A surface that mixes exposed hydrocarbon with acidic groups poses a double problem: a binder must cover the nonpolar patches without stranding the carboxylates, which are costly to strip of water. The target here, a Sel1 repeat family protein from Xenorhabdus, offered such a surface, mostly on helices. All structures and binding outcomes below were predicted; none came from experiment.

Target: MDEKTHIEILHALANSGHIGAQYELGTMYAEGKGVKQDYIKAKDWYEKAALQGDIDSQASLGFMYYNAEGIPQDYIKAKEWFEKAAAQGSAASQAFLGIMYYVLCIM

Starting nanobody: EVQLVESGGGLVQAGGSLRLSCAASGSTFGAFKMGWYRQAPGKQRVVVASITVFGRIYYSNSVKGRFTISRDNAKNTVYLQMNSLKPEDTAVYYCWLRIGLSREYWGQGTQVTVSS

Predicted complex (target, then binder):
Amino acid sequence: MDEKTHIEILHALANSGHIGAQYELGTMYAEGKGVKQDYIKAKDWYEKAALQGDIDSQASLGFMYYNAEGIPQDYIKAKEWFEKAAAQGSAASQAFLGIMYYVLCIM
Amino acid sequence: EVQLVESGGGLVQAGGSLRLSCAASGSTFGAFKMGWYRQAPGKQRVVVASITVFGRIYYSNSVKGRFTISRDNAKNTVYLQMNSLKPEDTAVYYCWLRIGLSREYWGQGTQVTVSS
């Protein structure tokens, strides 16, 4: 399967609500892999996955707002998204929460 | 500043195994993704495997089923267990770390040589 067909399949899955595809498209647009880099599209796809509970997408949005990655910096939104990721309650989430709050606090 | 220290490379016979490890030190807060890239002679550096702080894993098709990536978040350390090694796995393996979505750091690389 060539890259163009793979990307088309990912868009179809993401439009149907597939969380993994939504995260993957967000990442592809953020990194410019297989598509022209577009942080606005990345944010939109990450938001869809994050609203469905995808922890990696929630953390990615937190970083986008914290670092102003192609979108205006917004520490309040960054904190909100990081908190949603941390609230998912695994040992990994607890360790990451400390890192995320430290990142927020050094400002 | 982030420093990445790789270990575990070397020479191995085809079919053998190696375990790479990489410890990150310095300003590692926000270390969202860690992983391994490799560069074979005359080729571009390509992704081998990556893992997020939450455990989401990616493997390139060439290593899927043979390599296993894992991560110890408390130690900021990533591991690559390489089984069923083939001569085409011969490369310099680079530890990689990304803070947030864009700030990348690279290790100095460790040579893996698989003899037939």

Numbering runs sequentially along each chain, not by an antibody scheme. Every mutation was made in the binder, and each step was compared with the incumbent, the best design up to that point.

## Step 1: V53S

Val53 in CDR2 rested against target Phe96. V53S was predicted to be strongly deleterious, and no reliable bound arrangement emerged. A small hydroxyl side chain was probably a poor substitute for hydrocarbon beside an aromatic ring.

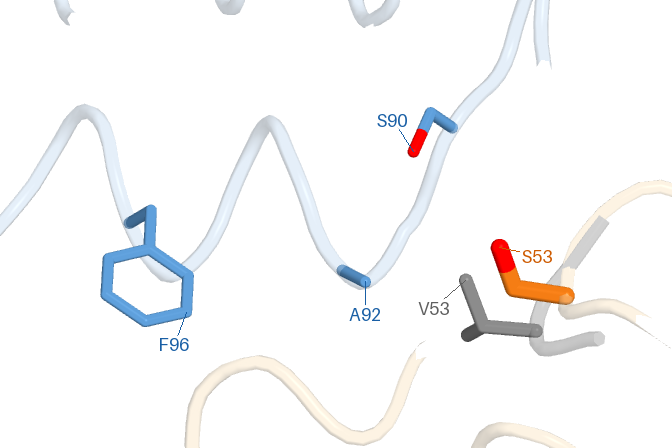
V53S near target Ser90, Ala92 and Phe96, with the old side chain gray, the new one orange and target residues blue. Each close-up shows one of several predicted models, with close polar atoms joined by dashes; the description keeps to bonds found in a majority of the models.

## Step 2: F32M and R56V

Phe32 in CDR1 contacted target Asp56 and Phe63. Arg56 in CDR2 lay against target Tyr23 and formed salt bridges with Asp54 and Asp56. Together, F32M and R56V were predicted to destabilize the complex severely, leaving its geometry uncertain. Valine cannot compensate two carboxylates, a plausible cause, although the methionine may have contributed.

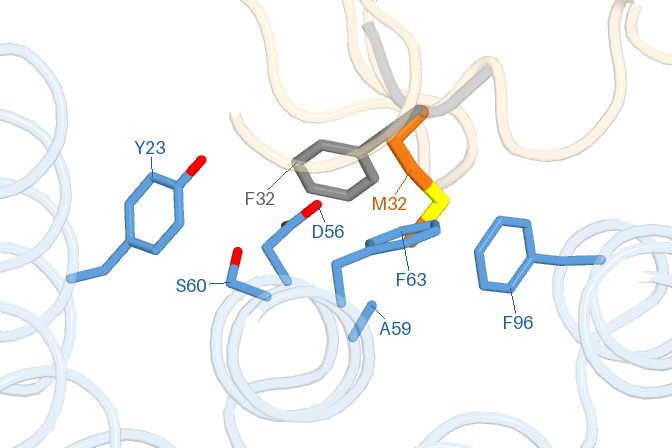
F32M, overlaid on the earlier pose, near target Asp56, Phe63 and Phe96.

## Step 3: F32L and E104D

F32L again replaced the ring touching target Asp56 and Phe63, while E104D shortened a CDR3 residue with no persistent target contact. The pair was predicted to be beneficial and was carried forward. Leu32 met target Ala59, Phe63 and Phe96, and binder Arg98 added packing against its salt-bridge partner, target Glu31. Asp104 remained out of contact. The more nonpolar surroundings plausibly suited leucine, but credit could not be divided between the mutations.

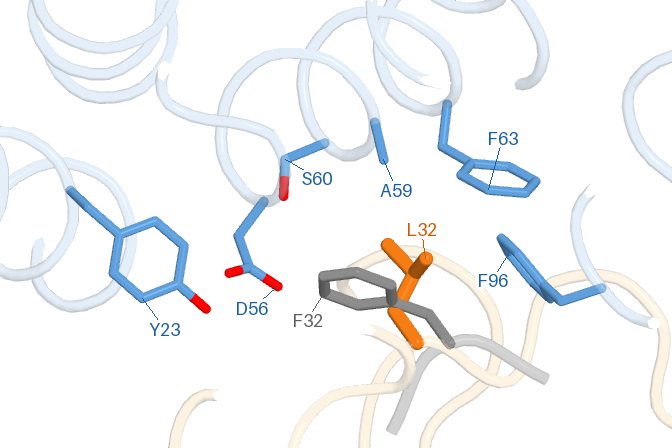
F32L among target Asp56, Ala59, Phe63 and Phe96.

## Step 4: G100R

Gly100 in CDR3 only grazed target Phe63 and Glu69. G100R was expected to hurt badly, and the binder could not be placed with confidence. Despite the nearby negative charge, there may have been no room for a side chain, or the loop may have needed glycine's backbone freedom.

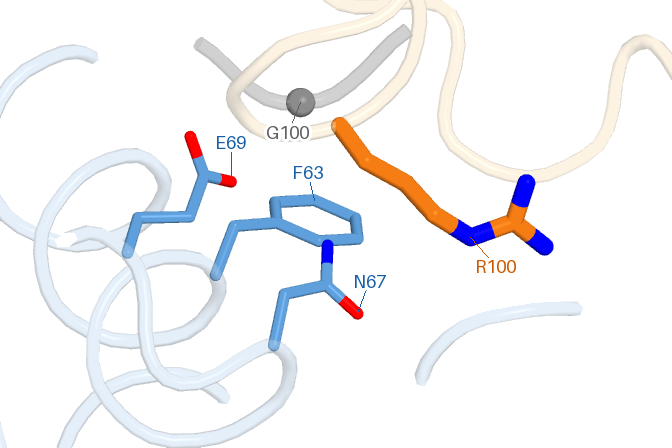
G100R, overlaid on the earlier pose, near target Phe63, Asn67 and Glu69.

## Step 5: L32F

L32F restored the original ring in place of the leucine touching target Ala59, Phe63 and Phe96. The change was predicted to be neutral, and Leu32 stayed. Phe32 returned to target Asp56 and Phe63, and binder Arg98 lost its extra packing. Either hydrophobe apparently served, so leucine alone did not clearly account for step 3. The contacts revealed no role for Asp104 either.

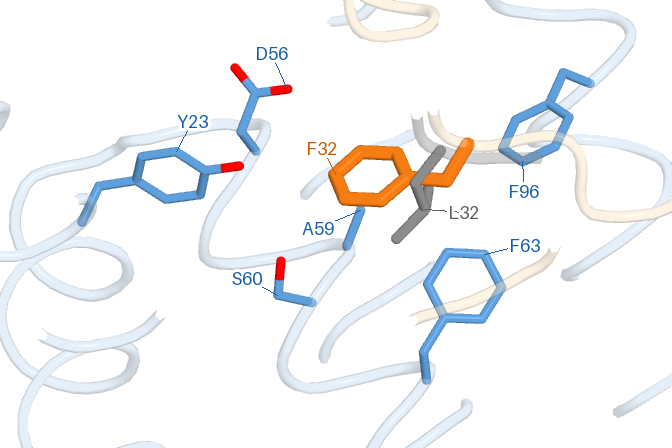
L32F beside target Asp56, Ala59, Phe63 and Phe96.

## Step 6: L32M and F54D

L32M altered the same nonpolar contact, and F54D replaced a CDR2 ring nestled among target Ile55, Asp56, Ala59, Ser93, Phe96 and Leu97. Predicted affinity decreased sharply, with no dependable model of the complex. Putting a carboxylate in a largely nonpolar site beside target Asp56 was probably costly. However, Met32 had also been present in step 2 and could not be cleared.

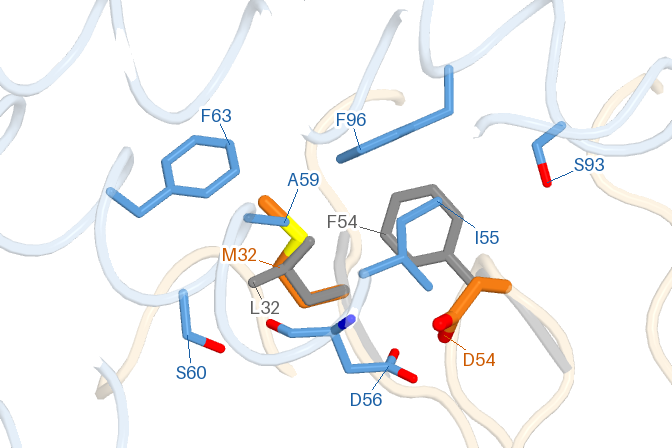
F54D and L32M, overlaid on the earlier pose, near target Ile55, Asp56, Phe63 and Phe96.

## Step 7: F29V and G100N

Phe29 in CDR1 covered target Phe63, Ile99 and Val103, while Gly100 lay at the edge of target Phe63 and Glu69. F29V with G100N was predicted to be highly damaging, and the binding mode was unresolved. Either lost hydrophobic coverage or another replacement of the glycine could have been responsible.

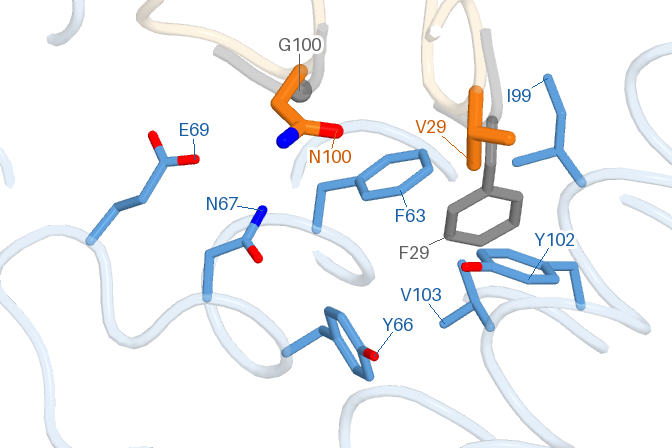
F29V and G100N near target Phe63, Glu69, Ile99 and Val103.

## Step 8: F54H and S102E

F54H changed the ring seated between target Ile55 and Phe96, and S102E replaced a CDR3 serine hydrogen-bonded to target Glu69. The combination was predicted to be deleterious. His54 hydrogen-bonded to target Asp56 and Ser90 but lost Ala59, Ser93, Phe96 and Leu97. Glu102 bonded to target Gln37 and Tyr39 instead of Glu69, and binder Phe29 and Val53 shifted partners. The new hydrogen bonds apparently did not repay what was given up.

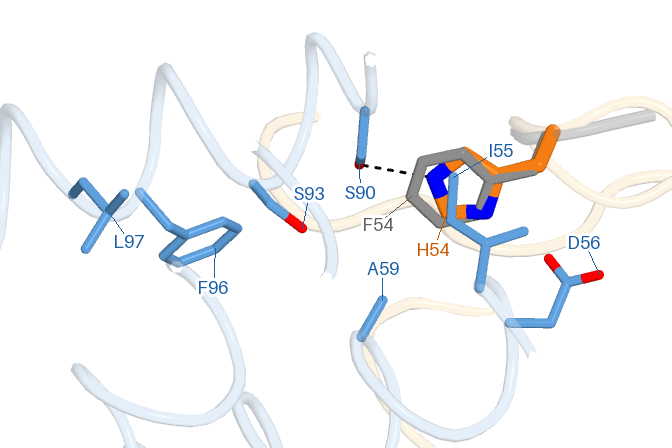
F54H near target Ile55, Asp56, Ser90 and Phe96.

## Step 9: L101I

Leu101 in CDR3 touched target Ser60, Met64 and Glu69, with a backbone hydrogen bond to the last. L101I was predicted to stabilize the complex and joined the incumbent. Ile101 kept those interactions and reached target Tyr39 and Tyr46, while binder Ser102 gained a backbone bond to Glu69. Moving the branch closer to the backbone probably improved the fit and steadied the loop.

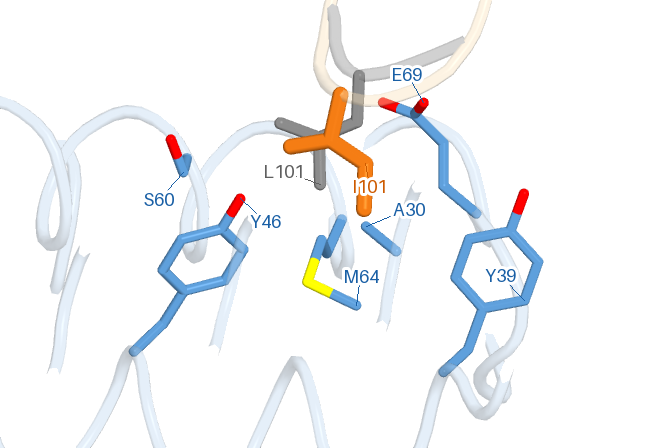
L101I among target Tyr39, Tyr46, Ser60, Met64 and Glu69.

## Step 10: S102W

Ser102 now held target Glu69 through both its hydroxyl and its backbone. With S102W, predicted affinity fell steeply. The indole lay against target Tyr39 and Glu69, but both hydrogen bonds disappeared. Added surface seemed a poor exchange for precisely placed donors to a carboxylate.

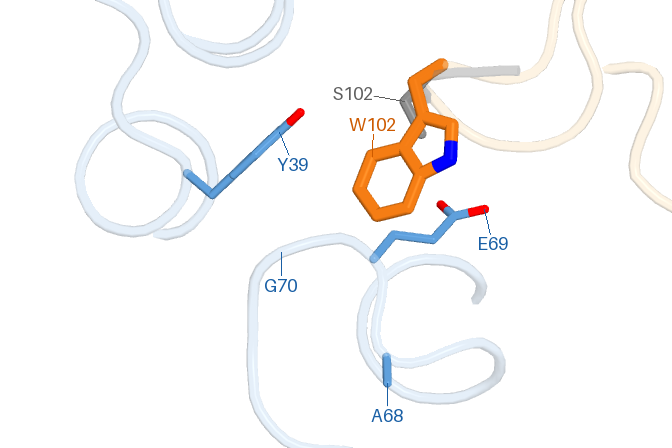
S102W beside target Tyr39 and Glu69.

## Step 11: L32F and F54L

L32F revisited the contact with target Ala59, Phe63 and Phe96, while F54L removed the ring touching target Ile55, Asp56, Ala59, Ser93 and Phe96. The pair was predicted to be strongly destabilizing and yielded no trustworthy pose. Because L32F alone had been tolerated in an earlier background, Leu54 was the likelier cause. Hydrophobicity without a broad, flat ring may have been insufficient there.

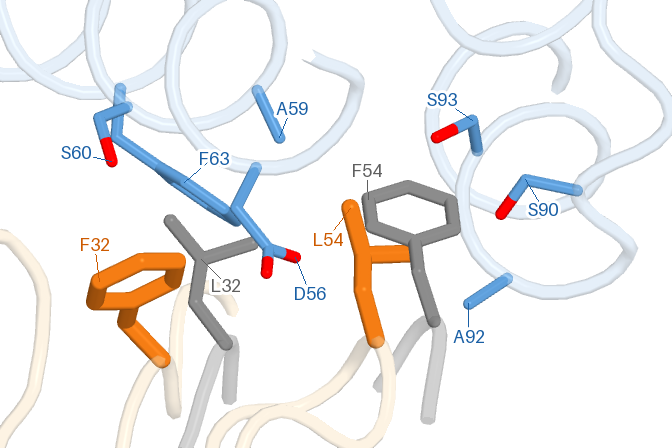
F54L and L32F near target Asp56, Ala59, Phe63 and Ser93.

## Step 12: T28I and F54Y

T28I changed a CDR1 residue with no lasting target contact, and F54Y added a hydroxyl to the ring beside target Ile55, Ala59 and Ser93. The pair was predicted to be advantageous, and both were retained.

Tyr54 kept target Ile55, Asp56 and Ala59, traded Phe96 for Ser90, and hydrogen-bonded to Ser93. Binder Phe29 gained target Phe96 and lost Val103, while binder Val53 moved from Phe96 to Ala92. Binder Arg103 gained a hydrogen bond to the backbone of target Asn67, and binder Asn73 lost one to that of Ala92. Keeping the ring while satisfying a polar neighbor was an appealing explanation, but an indirect effect of Ile28, still out of contact, could not be excluded.

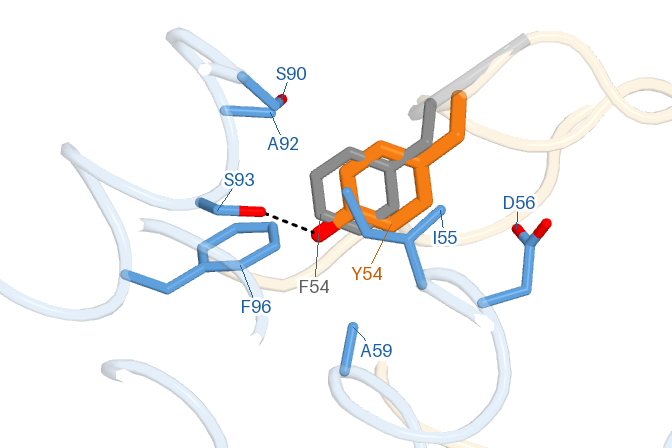
F54Y among target Ile55, Asp56, Ala59, Ser90 and Ser93.

## Step 13: I99L and S102M

Binder Ile99 in CDR3 brushed target Asn67 and Glu69, and Ser102 touched target Tyr39 while bonding to Glu69. I99L with S102M was expected to hurt greatly. Leu99 only skimmed Glu69, and Met102 contacted Tyr39 and Glu69 without hydrogen bonds. Binder Arg103 released target Asn67, and Val53 left target Ala92. The resemblance to step 10 implicated the lost serine, without ruling out Leu99.

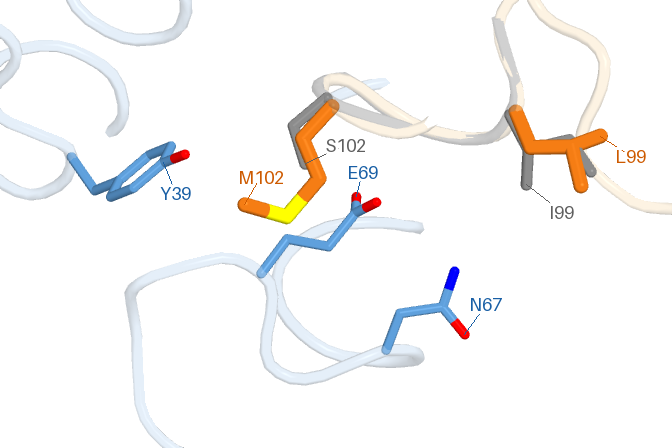
S102M and I99L near target Tyr39, Asn67 and Glu69.

## Step 14: I101L

I101L reverted the isoleucine that contacted target Tyr39, Tyr46, Ser60, Met64 and Glu69. This was predicted to be very damaging. Leu101 kept its backbone bond to Glu69, but both it and binder Ser102 lost Tyr39, and binder Arg103 lost target Asn67. As the two residues are isomers, shape probably mattered, with effects spreading along the loop.

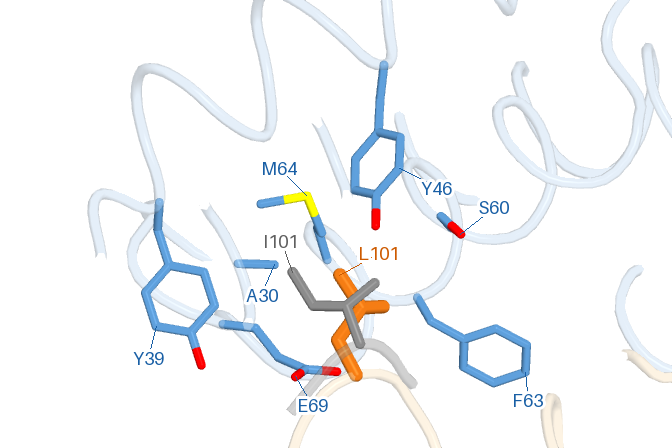
I101L among target Tyr39, Tyr46, Met64 and Glu69.

## Step 15: I101T

I101T put a smaller, polar residue at the same contact with target Tyr39, Tyr46 and Met64. Predicted affinity decreased, though less than with leucine. Thr101 added a side-chain hydrogen bond to target Glu69 but missed Tyr39, and binder Arg103 again let go of target Asn67. Threonine shares isoleucine's beta branch, which, with the new bond, may have partly offset the lost hydrocarbon.

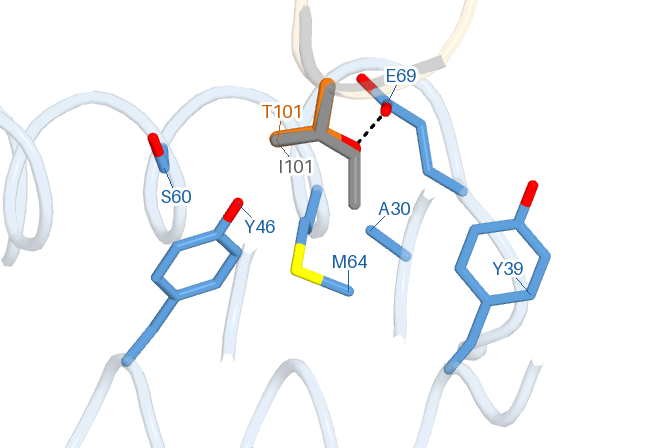
I101T among target Tyr39, Tyr46, Met64 and Glu69.

## Step 16: F29M

Phe29 by now spanned target Phe63, Ala95, Phe96 and Ile99. F29M was predicted to be severely deleterious. Met29 retained only Phe96 and Ile99, and in CDR3, Ser102 and Arg103 lost target Tyr39 and Asn67, respectively. A flexible chain probably could not cover this patch as a rigid ring did, perhaps letting the whole binder shift.

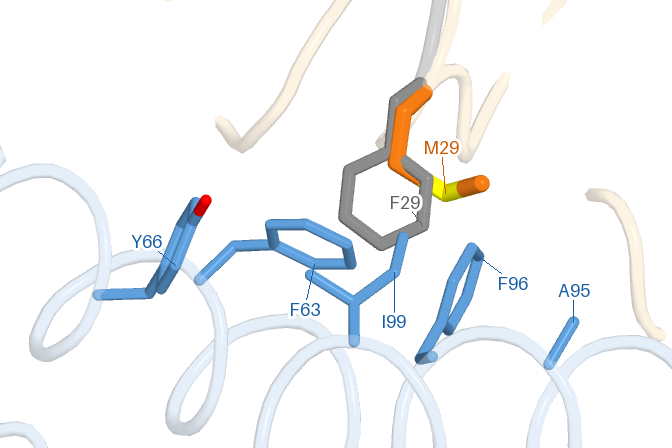
F29M near target Phe63, Ala95, Phe96 and Ile99.

## Step 17: K33L and Y54W

Lys33 in CDR1 made glancing contact with target Tyr23 and Thr27, while Tyr54 sat against target Ile55, Asp56, Ala59 and Ser90 and bonded to Ser93. K33L with Y54W was predicted to destabilize the complex greatly, and no convincing arrangement was found. The indole may have been too bulky, but removing a positive charge near an acidic surface could also have mattered.

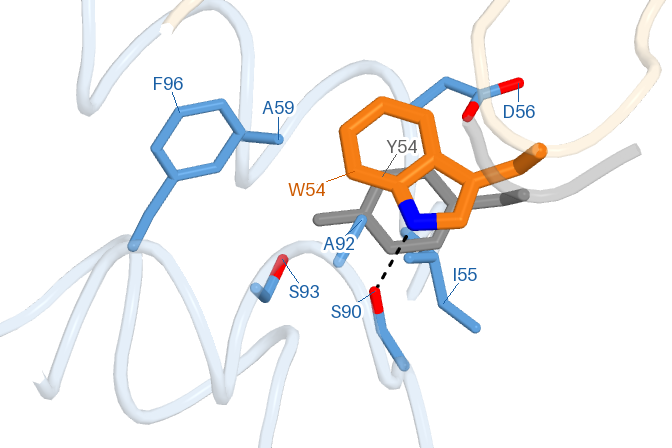
Y54W near target Ile55, Asp56, Ala59 and Ser93.

## Step 18: S102H

S102H replaced the serine touching target Tyr39 and hydrogen-bonded to Glu69. It was expected to hurt considerably. His102 contacted both residues but formed neither of serine's bonds. Binder Ile101 gained target Ala30, while Arg103 lost target Asn67. Histidine can donate hydrogen bonds, so serine's advantage probably lay in its small size and geometry.

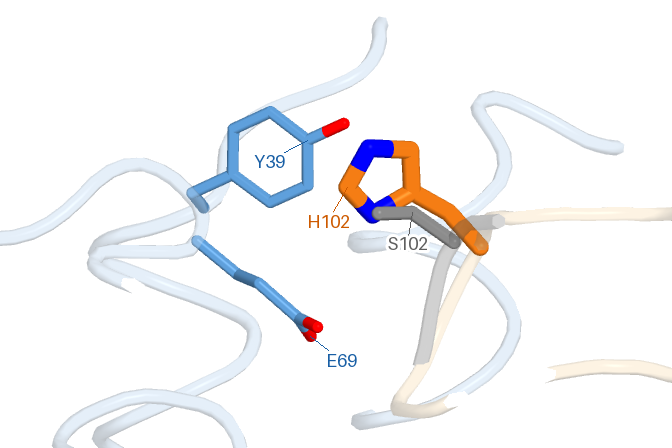
S102H beside target Tyr39 and Glu69.

## What the predictions favored

The best design came from step 12 and carried T28I, F32L, F54Y, L101I and E104D. Its predicted affinity was far above that of the start, and its interface was modelled confidently.

Final nanobody: EVQLVESGGGLVQAGGSLRLSCAASGSIFGALKMGWYRQAPGKQRVVVASITVYGRIYYSNSVKGRFTISRDNAKNTVYLQMNSLKPEDTAVYYCWLRIGISRDYWGQGTQVTVSS

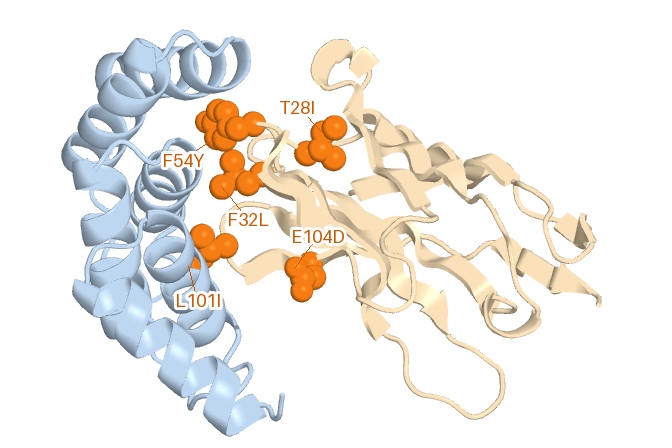
The final complex, with the target pale blue, the binder pale orange and side chains that differ from the start as orange spheres.

Over the target's nonpolar patch around Phe63 and Phe96, the predictions favored phenylalanine at binder position 29, leucine or phenylalanine at 32, and valine over serine at 53. Position 54 fared best with a six-membered aromatic ring, with tyrosine also bonding to target Ser93. Isoleucine was preferred at 101, against target Tyr39, Tyr46 and Met64.

The target's acids were met by complementary binder groups: Arg56 at Asp54 and Asp56, Thr52 at Asp56, Arg98 at Glu31, and Ser102 and the CDR3 backbone at Glu69. Binder Arg103 bonded to the backbone of target Asn67. Of these side chains, only Ser102 was tested alone.

The predictions argued against replacing Gly100, enlarging Ser102, giving up the ring at 29, or straying from phenylalanine and tyrosine at 54, although that last lesson rested on paired mutations. Above all, they disfavored trading well-fitted packing or hydrogen bonds to a carboxylate for mere bulk or polarity.